# Reading the interface between a minibinder and a bacterial DUF2313 protein

The binder covers a patch of strands, loops and neighbouring helices on a bacterial DUF2313 domain-containing protein. This surface mixes threonines and nonpolar side chains with asparagines and arginines, and the 64-residue minibinder lays two helices against it.

Target sequence: MKMKSMLKSMKMSKNEIPVDIVPLFEEVAQTYKGDECEEKFMIAMEEHLTKEQRFRLYEQNGSCSGTGYDKERKAFALEHADKPLGERLRLFTNTFRRTAVLNDDNTITVTFACNHGYYKHAPKGTFQFPKSIETYFERCAGGRLYEYQKALGIKLKIKSVDVSPLIENIINPVVFTFEIVS

Starting binder sequence: GPMTRKELKEKLARLQKQLKETQKAYLEQVAKDGGKTDSKEAKDLAFRIQELSLEIHFTKEALA

Predicted starting complex, target first:
Amino acid sequence: MKMKSMLKSMKMSKNEIPVDIVPLFEEVAQTYKGDECEEKFMIAMEEHLTKEQRFRLYEQNGSCSGTGYDKERKAFALEHADKPLGERLRLFTNTFRRTAVLNDDNTITVTFACNHGYYKHAPKGTFQFPKSIETYFERCAGGRLYEYQKALGIKLKIKSVDVSPLIENIINPVVFTFEIVS
Amino acid sequence: GPMTRKELKEKLARLQKQLKETQKAYLEQVAKDGGKTDSKEAKDLAFRIQELSLEIHFTKEALA
Repeated sequence: MKMKSMLKSMKMSKNEIPVDIVPLFEEVAQTYKGDECEEKFMIAMEEHLTKEQRFRLYEQNGSCSGTGYDKERKAFALEHADKPLGERLRLFTNTFRRTAVLNDDNTITVTFACNHGYYKHAPKGTFQFPKSIETYFERCAGGRLYEYQKALGIKLKIKSVDVSPLIENIINPVVFTFEIVS
Repeated sequence: GPMTRKELKEKLARLQKQLKETQKAYLEQVAKDGGKTDSKEAKDLAFRIQELSLEIHFTKEALA
């Protein structure tokens, strides 16, 4: 059900998803419900799509995008439009309580900790990793990308998602790298 | 100017110690909160872990 937006994106020609795999995702969406459907969908995306295809889809369908804050994000972008991007990013991270740095190679590095059930059970020793750990956090990278684009007035692409810190210790954040397009 | 390799290694060791101490404090705070992670205190510690992780990431890159 919540996968309908992703299915719509998979059908758009600009996303270059082979049309012959779309029925697989339609079947998953019809067969499973709730969290199980999302898990099966993420596993199928890892199995049948390249990393690049998944990144393009999650740029359009990120988790926790928080569109309810878009008015504040746009006001921030307008207020600071006359400042260099590095200064705008520092002001953004301080104002919205984010951890990110603008790199010399025109990328942004972000550390991200997820407050979903997977993380919050780890201190009790009951944590279970998502079966599709990389794809799970690719969703979250899409959500962070959406926020940064709106607040900074820039266009971004997902360059990388590094889950290895979390695999070492579940309370460590994952690392996203965004490429600045515009 | 830029930090020496020795200075970077000393910085990395300090940051890693701070990370371990903060991780311990976070786990203790969550235990005090009955396993909940959404108190102000727990959120502040989680945020500090994210800041330290970012600094460690770049310090390791500089040493590579």

At the start, the binder's first helix meets the target loop carrying I171 and N172, while its second helix runs from target R97 across the strands carrying V101, T109 and T111. All structures and changes in binding described here come from computation, not measurement. Each mutant is made from and compared with the reference, meaning the best design so far, and substitutions are always in the binder.

## I49V

What is I49V likely to do to binding? It is likely to diminish it greatly. Binder I49, on the second helix, only grazes target I171 and P173, yet with valine, one carbon smaller, the binder cannot be placed reliably. Such light contacts do not explain so large an effect. I49 stays.

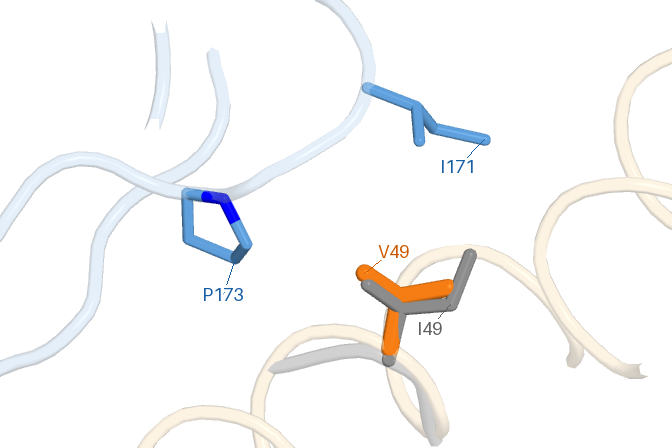
Binder substitution I49V beside target I171 and P173, with the old side chain gray, the new one orange and target residues blue. Here and below, any dashes link polar atoms that lie close in one sampled model; the discussion ignores those that don't recur across predictions.

## Q23E

Is the Q23E mutant expected to keep, gain or lose binding? It is likely to lose some. On the first helix, Q23 rests against target I171 and hydrogen-bonds to N172. Glutamate keeps both contacts and adds a hydrogen bond to target N169, but binder F47 and Q50 lose their packing against target T99. That distant loss may outweigh the local gain, and Q23 is retained.

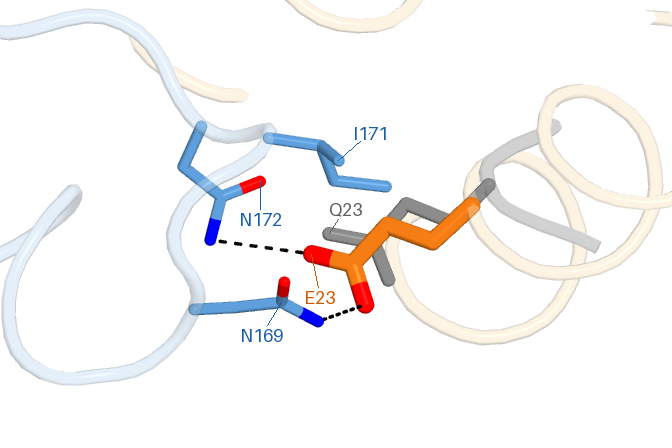
Q23E with target N169, I171 and N172.

## L54A

How is L54A expected to bind relative to the reference? Binding is likely to be severely impaired. L54, on the second helix, nestles among target T99, A100, V101, T109 and T111. Alanine reaches only T99 and T111, the binder shifts, and its Q23 loses the hydrogen bond to target N172. Leucine stays, and its nonpolar bulk probably helps seat the whole helix.

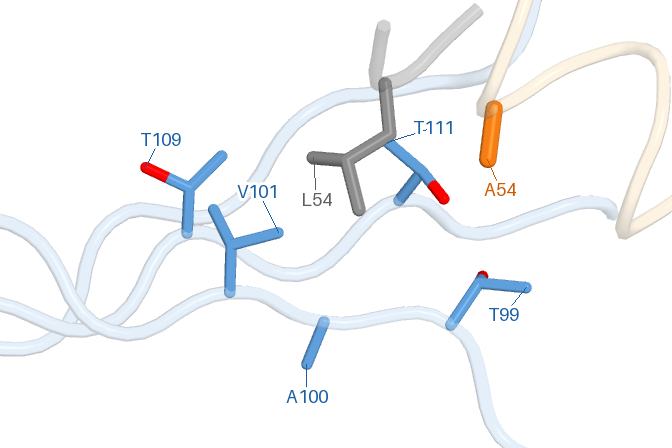
L54A with target T99, A100, V101, T109 and T111.

## Q23A, F47R and E51D

Do Q23A, F47R and E51D make the binder stickier? No, it is predicted to be far less sticky, and the set is dropped. The binder sits differently, with A23 out of touch with target I171 and N172. On the second helix, F47 lies along target R97, R98 and T99, whereas arginine brings a positive charge close to R97. Binder D51 trades glutamate's contact with target T99 for a salt bridge to R97. Lost packing and repulsion may both contribute.

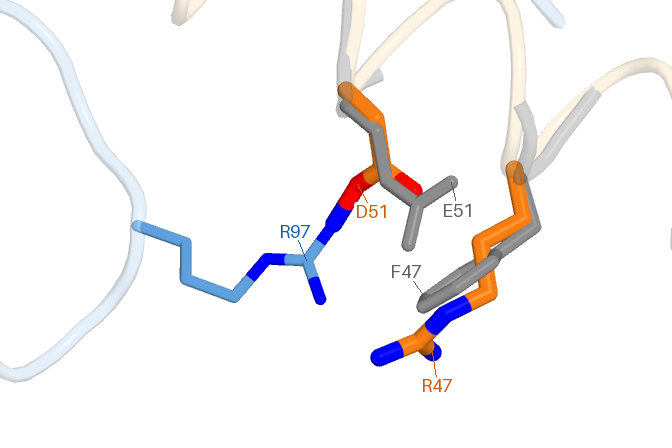
F47R and E51D near target R97, with the old binder laid onto the new pose.

## D44W

True or false: D44W changes binding very little? False; predicted binding deteriorates sharply. D44, early in the second helix, forms a salt bridge with target R97. Tryptophan is bulky and uncharged, and the mutant finds no dependable position on the target. Either the missing charge or the added size could be responsible. D44 remains.

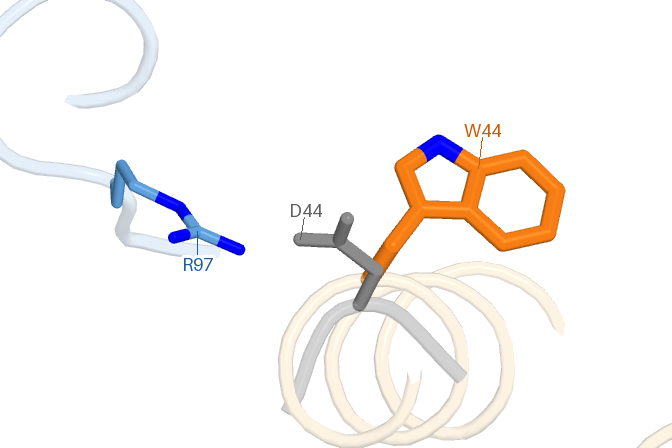
D44W beside target R97.

## F47Y, Q50I and L54F

What are F47Y, Q50I and L54F likely to do to binding? They are likely to diminish it greatly. All three original residues touch target T99 from the second helix, and Q50 also hydrogen-bonds to target T111 through the backbone. The mutant yields no trustworthy complex and is set aside. A branched side chain at 50 or a rigid ring at 54 may fit poorly, but no single substitution can be blamed.

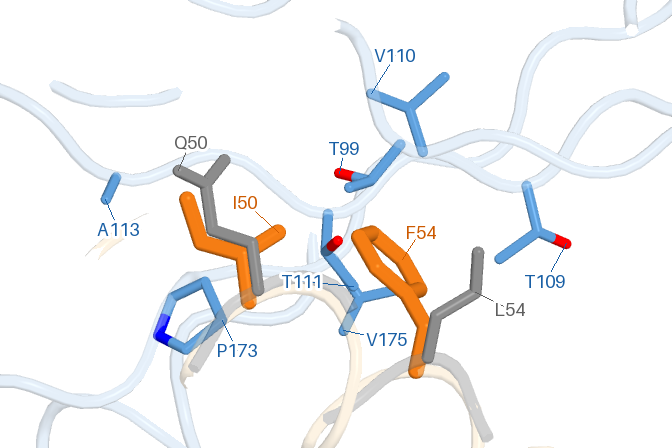
L54F and Q50I, laid onto the earlier pose, with target T99, T109, V110, T111, A113, P173 and V175.

## Q50F

Should we expect Q50F to keep, gain or lose binding? It is likely to lose a great deal. Binder Q50 fits among target T99, A113 and P173, next to T111. With phenylalanine, no convincing bound arrangement emerges. The site probably suits a flexible, polar side chain better than a broad ring, and the reference stands.

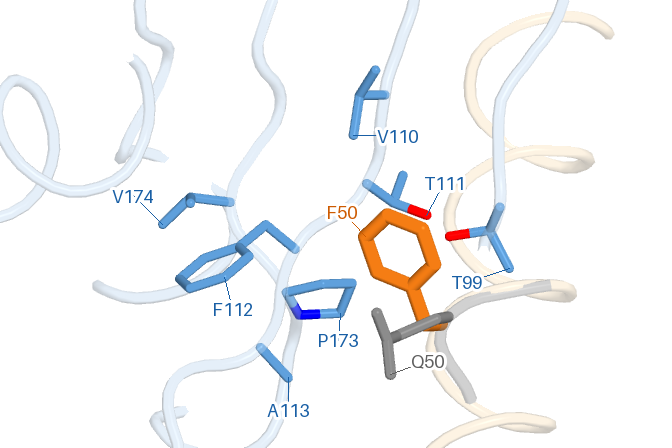
Q50F, laid onto the earlier pose, with target T99, V110, T111, F112, A113, P173 and V174.

## V30L, E51N and L54Y

What is the expected outcome of V30L, E51N and L54Y? Binding is likely to be badly impaired relative to the reference. V30, on the first helix, has no lasting target contact, E51 touches target T99, and L54 fills the patch around target V101. The mutant's placement is uncertain, and it goes no further. Tyrosine may be too large and polar for leucine's site, though its effect is not isolated.

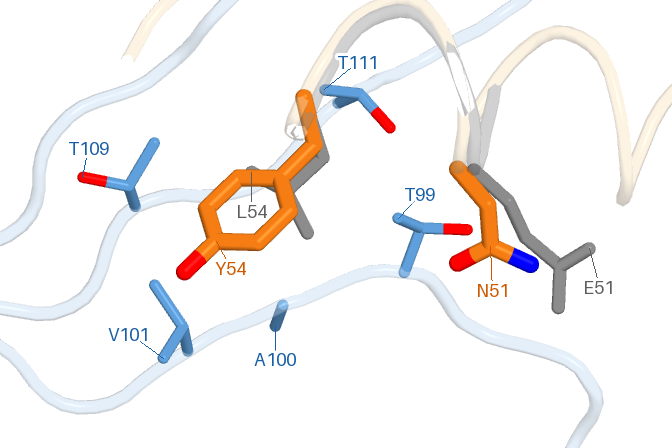
L54Y and E51N with target T99, A100, V101, T109 and T111.

## Y26T, V30A and F58Y

Do Y26T, V30A and F58Y make the binder stickier? No, it is modelled as less sticky. On the first helix, Y26 leans on target I171, which threonine only brushes, while position 30 stays out of steady contact. Late in the second helix, F58 covers target V101, N103 and T109, but tyrosine keeps only V101. These losses may outweigh gains elsewhere, such as binder T37 meeting target Y119. None of the three is kept.

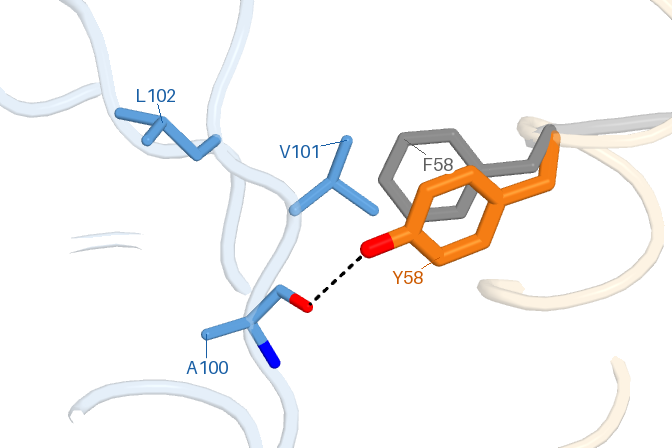
F58Y with target A100, V101 and L102, the old binder laid onto the new pose.

## L54V

True or false: L54V makes little difference to binding? False; computed binding deteriorates. Of leucine's target partners, valine retains only T99, giving up A100, V101, T109 and T111. It is nonpolar but shorter, and less at home in a helix, so hydrophobic character alone seems insufficient here. L54 stays.

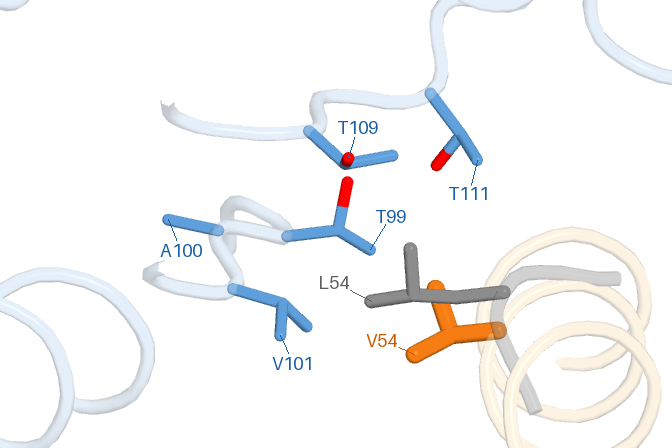
L54V with target T99, A100, V101, T109 and T111.

## K20E

What is K20E likely to do to binding? Likely next to nothing. Neither lysine nor glutamate at this first-helix position makes sustained contact with the target, which probably explains why reversing the charge is tolerated. The reference keeps K20.

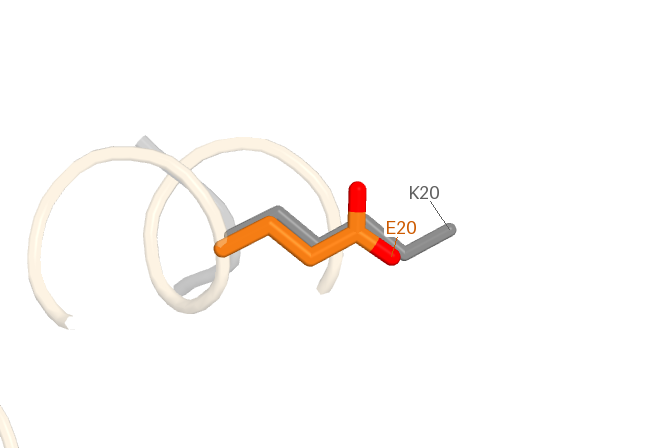
K20E, with no target residue close enough to be drawn.

## Q50E

Is the Q50E mutant expected to keep, gain or lose binding? It is likely to gain, and it becomes the reference. Glutamate gives up glutamine's packing against target T99 and P173 and lies along T111, F112 and A113. It keeps the backbone hydrogen bond with T111, adds one to the backbone of A113, and forms a salt bridge with target R144.

The two side chains are nearly the same size, so charge pairing is a plausible source of the gain. It comes despite some losses elsewhere, including the contact between binder Y26 and target I171.

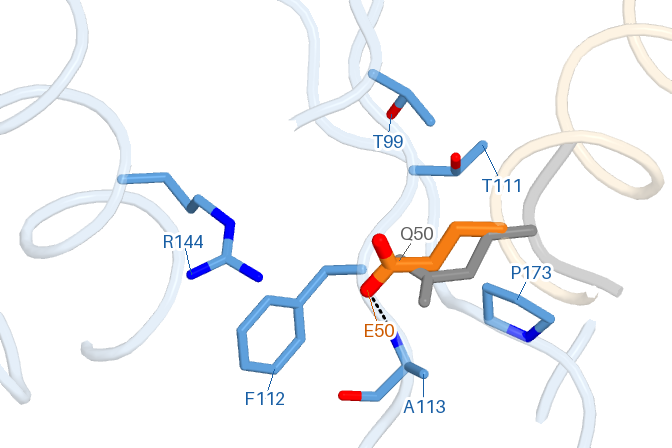
Q50E with target T99, T111, F112, A113, R144 and P173.

## G35V, F47Y and L54R

How are G35V, F47Y and L54R expected to affect binding? It is likely to be heavily impaired, so the reference holds. G35, in the binder's loop, skims target Y119 and A122, F47 meets target T93, R97 and R98, and L54 sits against target T99, V101, T109 and T111. The mutant has no well-defined bound position. Burying arginine's charge in leucine's site could be costly, as could losing a flexible loop glycine.

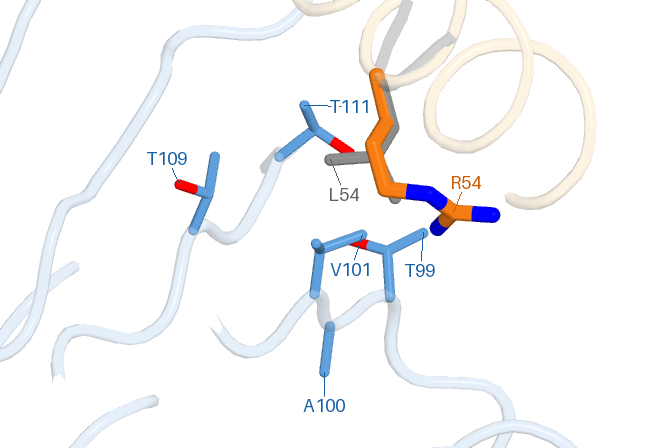
L54R, laid onto the earlier pose, with target T99, A100, V101, T109 and T111.

## S53A

Does S53A make the binder stickier? Yes, it is predicted to be stickier, and S53A joins Q50E in the reference. On the second helix, S53 touches target P173. Alanine keeps that contact and adds target T111, while binder H57 settles against target V175. Removing a hydroxyl probably suits this close, fairly nonpolar spot, and alanine also favors a helix.

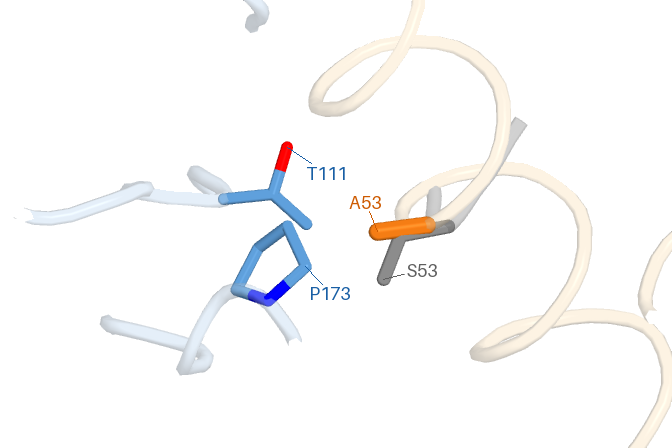
S53A with target T111 and P173.

## L19S, Q23Y and L27F

True or false: L19S, Q23Y and L27F together change binding very little? False; modelled binding deteriorates, and these first-helix substitutions are dropped. Y23 still lies against target I171 but lacks glutamine's hydrogen bonds to N172 and the I171 backbone. Position 27 switches from target Y118 to Y119, and position 19 moves its faint contact from target N172 to I171. The missing hydrogen bonds are one possible cause.

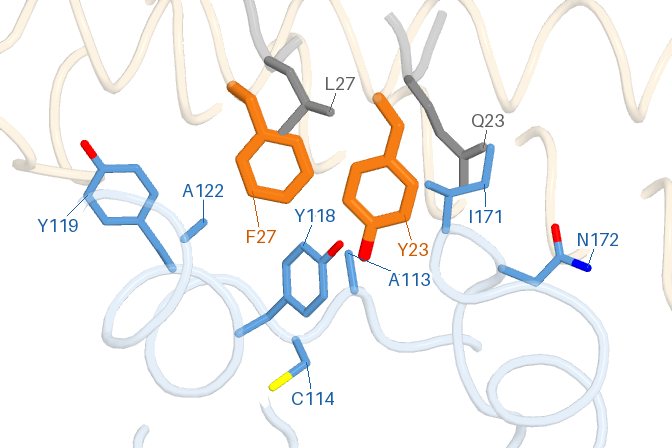
Q23Y and L27F with target A113, C114, Y118, Y119, A122, I171 and N172.

## K24E, L27K and A46H

What are K24E, L27K and A46H likely to do to binding? They are likely to enhance it, and all three enter the reference. On the second helix, A46 makes no steady contact, whereas histidine reaches target A113 and N115, hydrogen-bonding to N115 and the A113 backbone. Position 24 stays off the target, and K27 exchanges leucine's contact with target Y118 for a light touch on Y119 and P123.

Histidine's new bonds offer the most visible explanation, but no mutant tests it alone. The gain comes even though binder K40 and K43 now approach the similarly charged target R97.

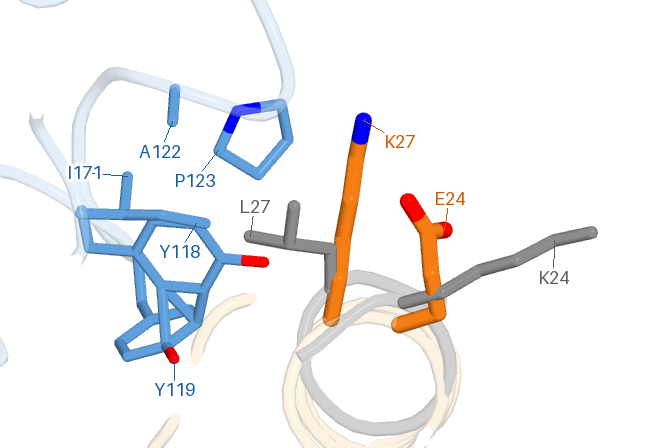
L27K and K24E with target Y118, Y119, A122, P123 and I171.

## L54H

Should L54H be expected to keep, gain or lose binding? It is likely to lose heavily. Histidine touches target T99 and A100 and hydrogen-bonds to T111, but lacks leucine's contacts with V101 and T109. Binder Q23 and Y26 also lose their hydrogen bonds to the target. A polar bond apparently cannot replace a close nonpolar fit here, so L54 remains.

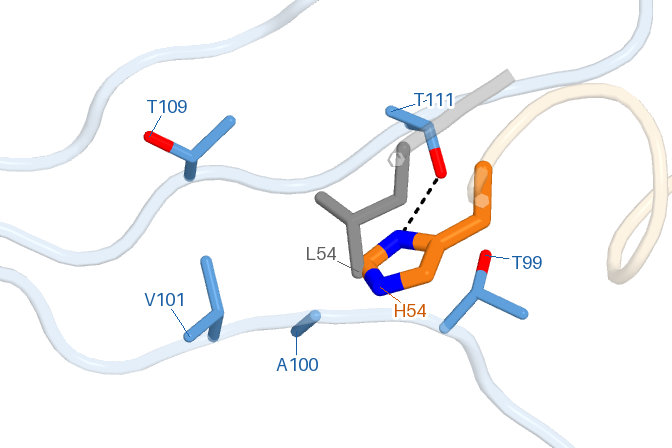
L54H with target T99, A100, V101, T109 and T111.

## H57Y

What is the expected outcome of H57Y relative to the reference? Binding is likely to be greatly impaired, and H57 stays. Late in the second helix, H57 rests on target V175. Tyrosine keeps that contact and adds target T109, while binder Y26 loses its hydrogen bond to target N115. The larger ring may nudge the binder, but the contacts do not account well for so large a drop.

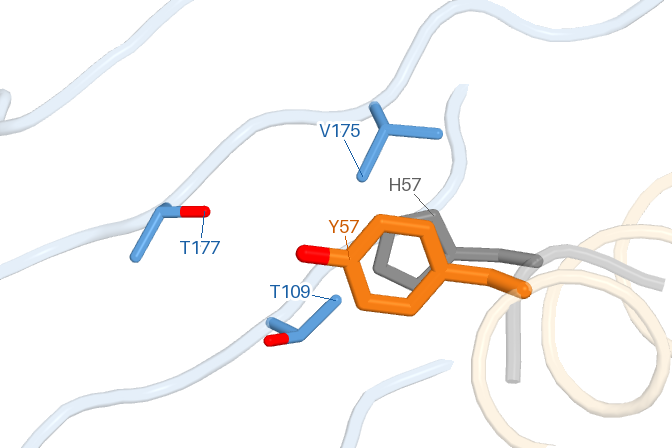
H57Y with target T109, V175 and T177.

## The final design and what the target wants

The best design overall carries K24E, L27K, A46H, Q50E and S53A. It is predicted to bind far better than the starting design, with a confidently modelled interface.

Final binder sequence: GPMTRKELKEKLARLQKQLKETQEAYKEQVAKDGGKTDSKEAKDLHFRIEELALEIHFTKEALA

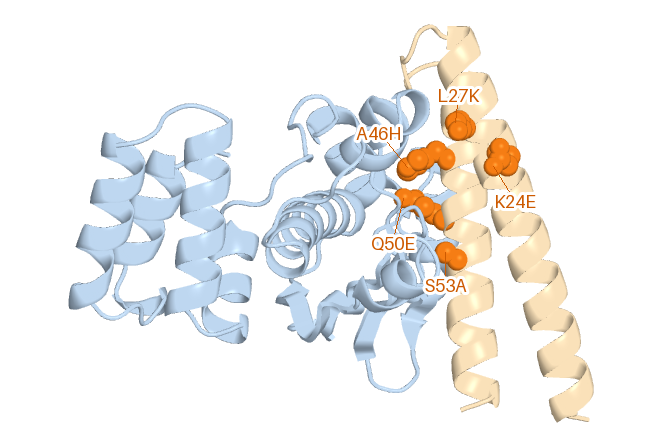
The whole final complex, with the target pale blue, the binder pale orange and side chains that differ from the start as orange spheres.

The predictions favor an interface carried mainly by the binder's second helix. At its centre, they prefer glutamate at 50 to pair with target R144, a small nonpolar alanine at 53 against target T111 and P173, and leucine at 54 among target T99, V101, T109 and T111.

Around that centre, they favor keeping acidic D44 and aromatic F47 beside target R97, I49 by target P173, H57 on target V175, and F58 over target V101 and T109. Histidine at 46 offers hydrogen bonds to target A113 and N115, and on the first helix Q23 holds the target loop at I171 and N172. The evidence for positions 46, 47 and 58 comes only from combined substitutions.

The predictions disfavor shortening L54 or making it polar, trimming I49, making Q23 acidic, and placing large aromatic rings at 44, 50 or 57. They favor side chains matched to each site in size and charge, since an added contact can come at the cost of others across the interface.